Student: The target is the phage gp6-like head-tail connector protein from Peptoanaerobacter stomatis: MFKVDYSYYKNEYGGKLSEGEFRPLCISACSLVDMYTFNRIKSDNVIDEVKNAVCELVDFINARTDEKIISSEKIGQGSVTYDTKYEKSLDNSAYDIVRKHLIHTGLMYRGK

The starting design is a 70-residue minibinder: SRAAVRAILIRAAVYVRHIEHGDGVPDDIRSLVQQMEDVVRRGELRYLSPEQRRRFRYYLRVIQEYLRAQ

Predicted complex (target, then binder):
Amino acid sequence: MFKVDYSYYKNEYGGKLSEGEFRPLCISACSLVDMYTFNRIKSDNVIDEVKNAVCELVDFINARTDEKIISSEKIGQGSVTYDTKYEKSLDNSAYDIVRKHLIHTGLMYRGK
Amino acid sequence: SRAAVRAILIRAAVYVRHIEHGDGVPDDIRSLVQQMEDVVRRGELRYLSPEQRRRFRYYLRVIQEYLRAQ
Repeated sequence: MFKVDYSYYKNEYGGKLSEGEFRPLCISACSLVDMYTFNRIKSDNVIDEVKNAVCELVDFINARTDEKIISSEKIGQGSVTYDTKYEKSLDNSAYDIVRKHLIHTGLMYRGK
Repeated sequence: SRAAVRAILIRAAVYVRHIEHGDGVPDDIRSLVQQMEDVVRRGELRYLSPEQRRRFRYYLRVIQEYLRAQ
């Protein structure tokens, strides 16, 4: 999995998290970018658009760490049936962030 | 830390959505399962709200069952 340095986040992107806050979130952000780009990003060629997508995802994840989950999962006490709105919203928002930065890079083509 | 656990929850939520839609499976899904199991083992679910804990356990079960079927 590719990496994005804290120095880029702080000095180039202008992010406001400390290094200790950034590092655990960056792992998840890089994983999400890899998923949406089908693992096309090579560790020896991480372009700025990818770094910016990761940095914005870090801030997105940070904003969600204290967010309350709202769900319509009230059916069946012995079996939880989840309304998928929360997961869909997270996926759509994360995808939109990545797409904004990477749409013109060719990294997001499905299966081709 | 609390932020790290919640970041794992958010990543797991997105992975489960992709599993359920038959989309591409992320290569690091085995690493994610290990991280989630470590969270449980270390008692770090205490950092999550009751609703978040229920979702965390649900996502963990979905990902584990997916891997078993491979």

How does it sit?

Tutor: Binder helix 1 lies along the target's helices, with I10, V14 and Y15 against a hydrophobic patch that includes target L32, M35, I61 and L90. The following loop reaches target S31 and N39, and helix 3 meets the region around target Y82 and E87. All structures and binding effects here come from a prediction model, not from measurement.

Student: Is the binder worse after A4G?

Tutor: No, it is predicted to bind about the same. Binder A4, early in helix 1, rests on target P24, while glycine only grazes it. That small contact seems dispensable. The starting design remains the parent, the best so far, on which each edit is made.

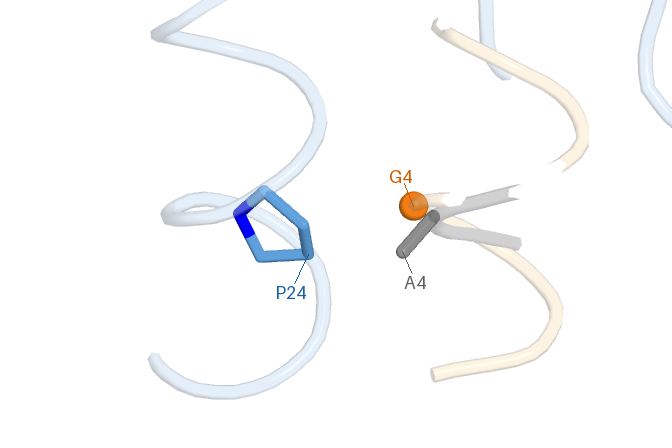
A4G beside target P24, with the old side chain in gray, the new one in orange and target residues in blue. In every panel, a dashed line is a polar contact in that particular model; the text goes by what most predictions agree on, which may be fewer bonds.

Student: Rank A4I against the parent. Which binds more strongly?

Tutor: The parent is predicted to, so it stays. Isoleucine still touches target P24 but finds no new partner, and binder R55 loses its hydrogen bond to target S71. A branched side chain may shift the binder on this close-fitting surface.

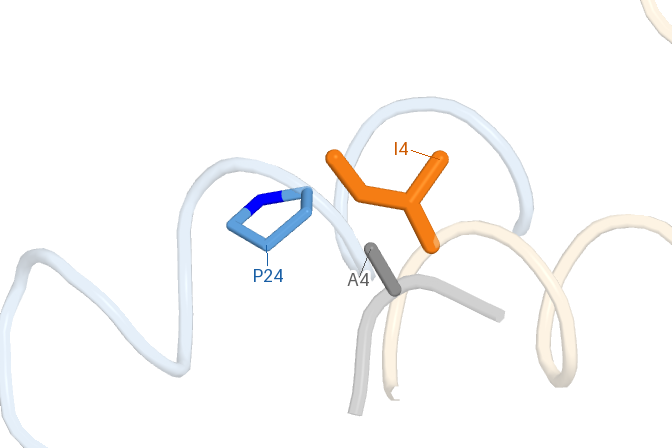
A4I beside target P24.

Student: Can I order Y58R without worrying about losing binding?

Tutor: Going by the prediction, yes: binding should improve. The tyrosine in helix 3 leans on target Y82, whereas arginine forms salt bridges with target D83 and E87. A long, positive side chain plausibly suits this acidic patch, even though binder R6 loses a hydrogen bond elsewhere. Y58R joins the parent.

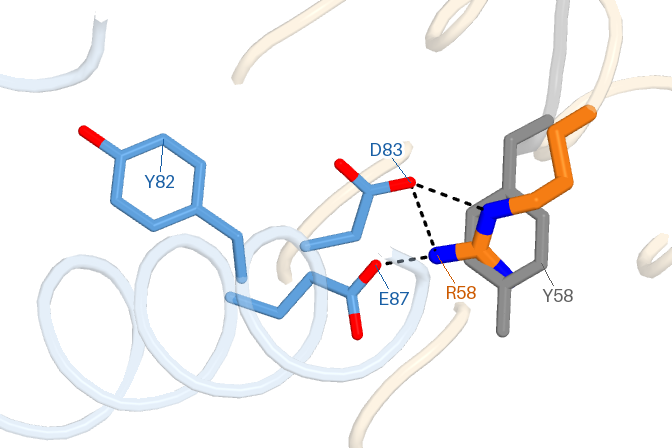
Y58R with target Y82, D83 and E87.

Student: Is the R17V design a weaker or stronger partner?

Tutor: Stronger, the model suggests. Binder R17 in helix 1 makes a salt bridge with target D91, but also lies against the positive K88. Valine gives up both while still touching target E87 and D91. Relief from crowding or charge repulsion may outweigh the lost bridge. R17V is carried forward.

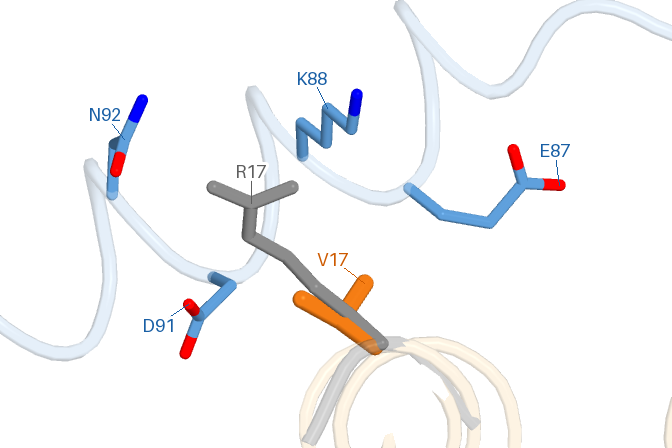
R17V with target E87, K88 and D91.

Student: Consider Y59W. Does it raise, lower or preserve binding?

Tutor: It lowers predicted binding sharply. Tryptophan keeps the tyrosine's hydrogen bond to target E87 and adds contact with Y86, so its own contacts don't explain the drop. Neighbouring binder R58 comes off target Y82, hinting that the larger ring disturbs how helix 3 sits. The parent keeps Y59.

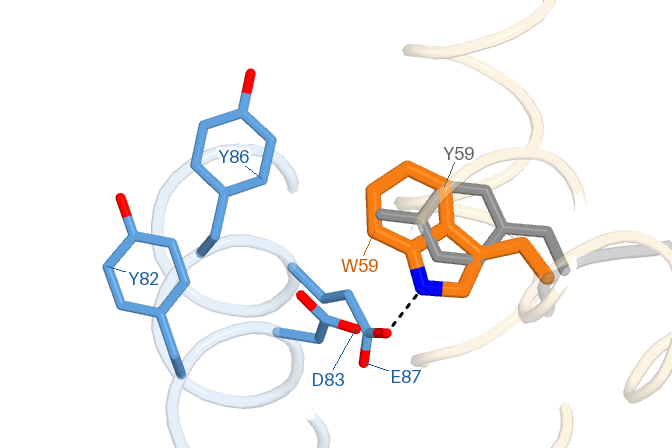
Y59W with target Y82, Y86 and E87.

Student: Does D27H make it a worse binder?

Tutor: No, computed binding is about level. In the binder's loop, aspartate and histidine both touch target N39 and hydrogen-bond to it. An asparagine can pair with either, so the negative charge seems unnecessary. The parent is unchanged.

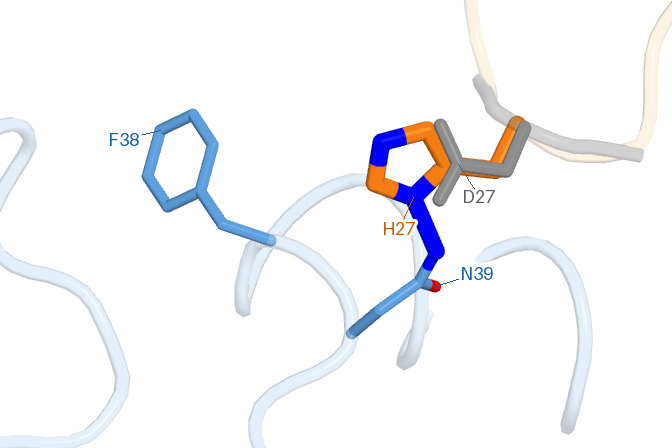
D27H with target F38 and N39.

Student: Which ranks higher for binding, Y59F or the parent?

Tutor: Neither; they look equivalent in the model. Without the hydroxyl, the hydrogen bond to target E87 goes, but the ring lies against Y86 and E87. Since tryptophan keeps that bond and fares much worse, ring size probably matters more here. Y59 stays.

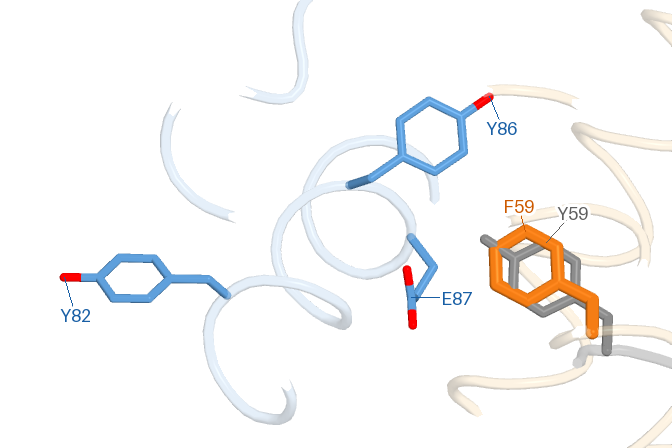
Y59F with target Y82, Y86 and E87.

Student: Could I order V17L+E51R without risking binding?

Tutor: No, binding is expected to fall steeply. Leucine reaches target K88 as well as E87 and D91. In helix 3, arginine replaces a glutamate that sits near the like-charged target E73, and it forms a salt bridge with E67 and touches Y82. That sounds favourable, so the contacts don't account for the loss. Leucine might restore crowding at position 17, but neither edit can be blamed separately. Both are dropped.

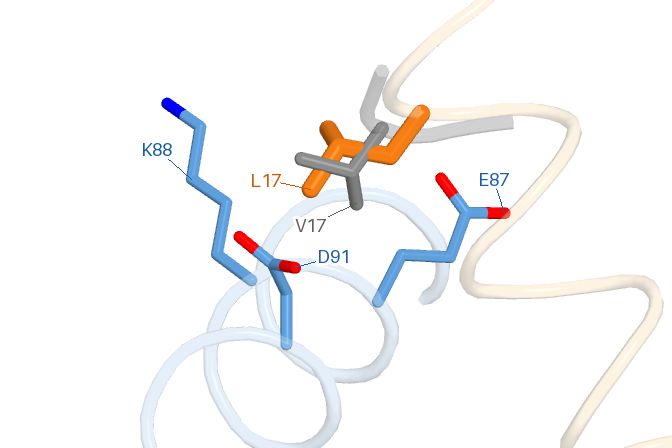
V17L with target E87, K88 and D91.

Student: Does I10F+H21R give a weaker or stronger partner?

Tutor: A stronger one, by prediction. Binder I10 touches target I61 and R64, while phenylalanine settles among L32, F60, I61, T65, L90 and A94, apparently filling a largely hydrophobic pocket. Further along helix 1, H21 only brushes target K88, whereas arginine forms a salt bridge with D91, the partner that R17V gave up. Either edit or both could supply the gain, and both enter the parent.

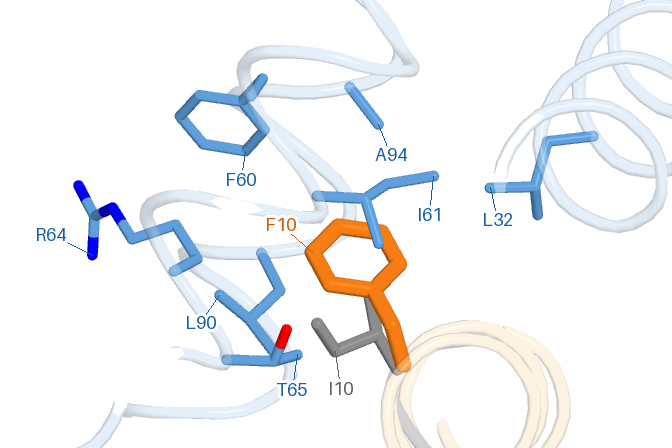
I10F with target L32, F60, I61, T65, L90 and A94.

Student: Take A7V. Is binding raised, lowered or preserved?

Tutor: Lowered, and by a lot in the model. Binder A7 sits against target L25, with its backbone hydrogen-bonded to S28. Valine keeps the L25 contact but loses that bond, and binder A3, A4 and F10 lose contact with target E21, P24 and L32, respectively. The extra bulk probably wedges the helices apart, so alanine stays.

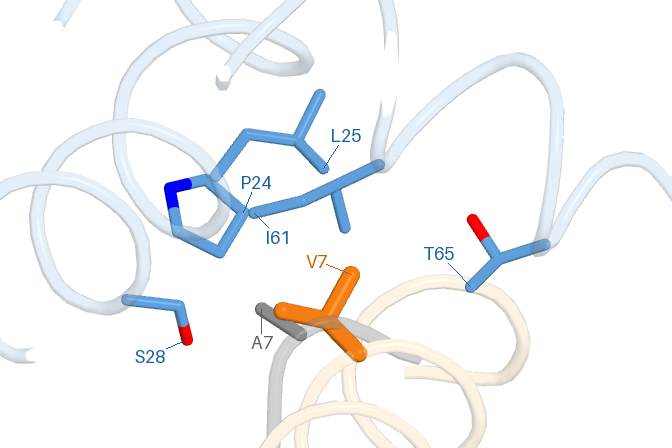
A7V with target P24, L25 and S28.

Student: Is the binder worse with A4N+D28M?

Tutor: Yes, predicted binding is weaker. Asparagine touches target P24 much as alanine does. In the loop, methionine cannot replace the hydrogen bond from binder D28 to target S31 and hardly reaches that serine, although binder Y15 picks up a bond to it. The lost bond or the added bulk at position 4 could be responsible. Neither edit is kept.

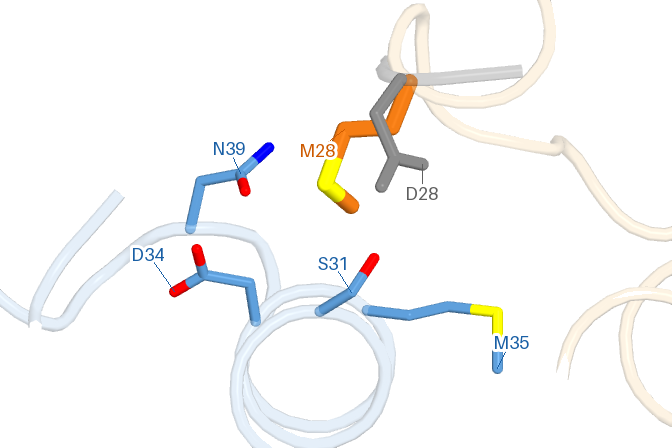
D28M with target S31, D34, M35 and N39.

Student: How does F10L+R58E rank against the parent?

Tutor: The parent is computed to bind more strongly, and it stays. Leucine retains only target I61 and L90 from the pocket around F10. Glutamate at 58 loses the salt bridge to target E87 and finds no stable partner, as one might expect of an acid facing acids. Both changes look costly, though their shares can't be separated.

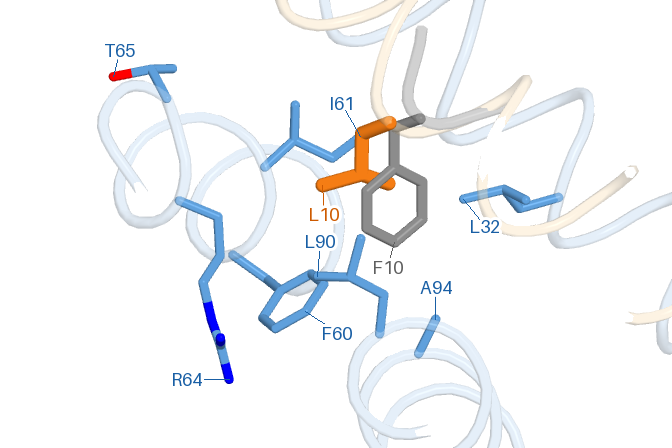
F10L with target L32, F60, I61, T65, L90 and A94.

Student: Can I order A3S without losing binding?

Tutor: Yes, predicted binding holds steady. Near the start of helix 1, serine touches target E21 just as alanine does. This edge position seems to tolerate a small polar group, but with no gain the parent keeps A3.

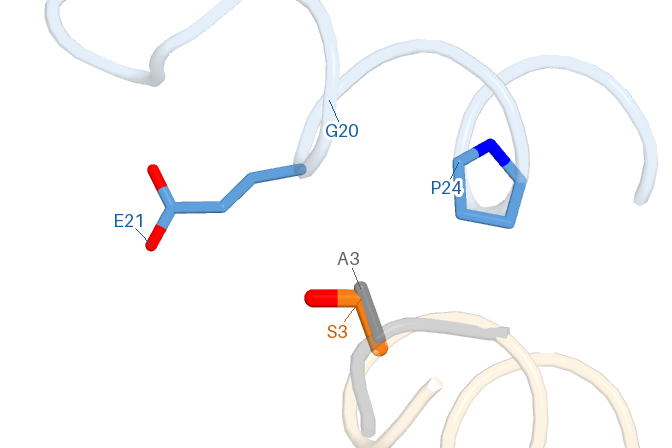
A3S with target G20, E21 and P24.

Student: Is the A4E design a weaker or stronger partner?

Tutor: Weaker, according to the model. Glutamate still meets target P24, which offers its charge nothing. Binder A3 loses target E21, F10 loses A94, and Q52 loses a hydrogen bond to the backbone of T65. As with isoleucine, a larger residue here seems to unsettle the fit. A4 stays.

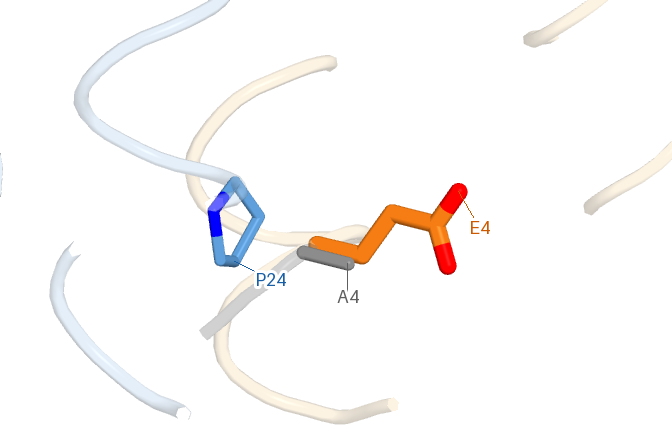
A4E beside target P24.

Student: Consider F10V. Does it raise, lower or preserve binding?

Tutor: It lowers predicted binding. Of the pocket residues around the phenylalanine, valine reaches only target I61. This edit comes alone, so it shows that F10 is favoured over a small hydrophobic residue, presumably because it fills the space. The parent keeps it.

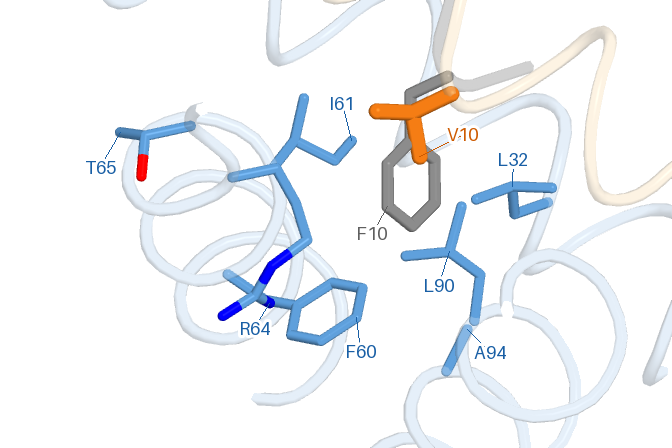
F10V with target L32, F60, I61, T65, L90 and A94.

Student: Is it a worse binder after R11V?

Tutor: Yes, it is expected to bind less well. Binder R11 lies along target S28 and S31 and hydrogen-bonds to S31. Valine touches S28 and L32 but cannot make that bond, and the backbone bond from binder A7 to target S28 also disappears. These serines seem to suit a long, polar neighbour, so R11 stays.

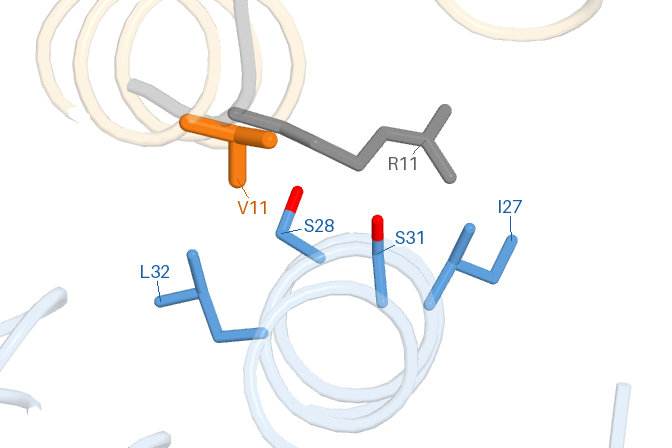
R11V with target S28, S31 and L32.

Student: Which design is best overall?

Tutor: The one carrying I10F+R17V+H21R+Y58R. It is predicted to bind far better than the starting design, and its modelled interface is confident.

Its sequence is: SRAAVRAILFRAAVYVVHIERGDGVPDDIRSLVQQMEDVVRRGELRYLSPEQRRRFRRYLRVIQEYLRAQ

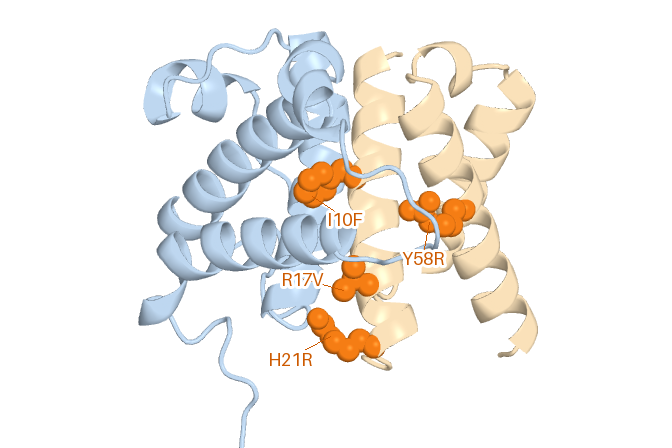
The final complex, with the target in pale blue, the binder in pale orange and side chains that differ from the start as orange spheres.

Student: So what does this target want from a binder?

Tutor: The predictions favour a close-fitting helix 1, with phenylalanine at binder position 10 in the pocket lined by target L32, F60, I61 and L90, and V14 and Y15 on the hydrophobic surface beside it. They favour small residues where the helices approach: alanine at 7, alanine or glycine at 4, and alanine or serine at 3.

Around that core, they favour arginine at binder position 11 for target S31, arginine at 58 for target E87, and a compact valine at 17. Binder R21 pairing with target D91 and D28 bonding to target S31 also belong to the best design, though neither is tested alone. Position 59 accepts tyrosine or phenylalanine, and 27 accepts aspartate or histidine.

They argue against bulk at 4 and 7, tryptophan at 59, valine at 10 or 11, and the combination V17L+E51R. An acid at 58 also looks unpromising, though it appears only alongside another edit.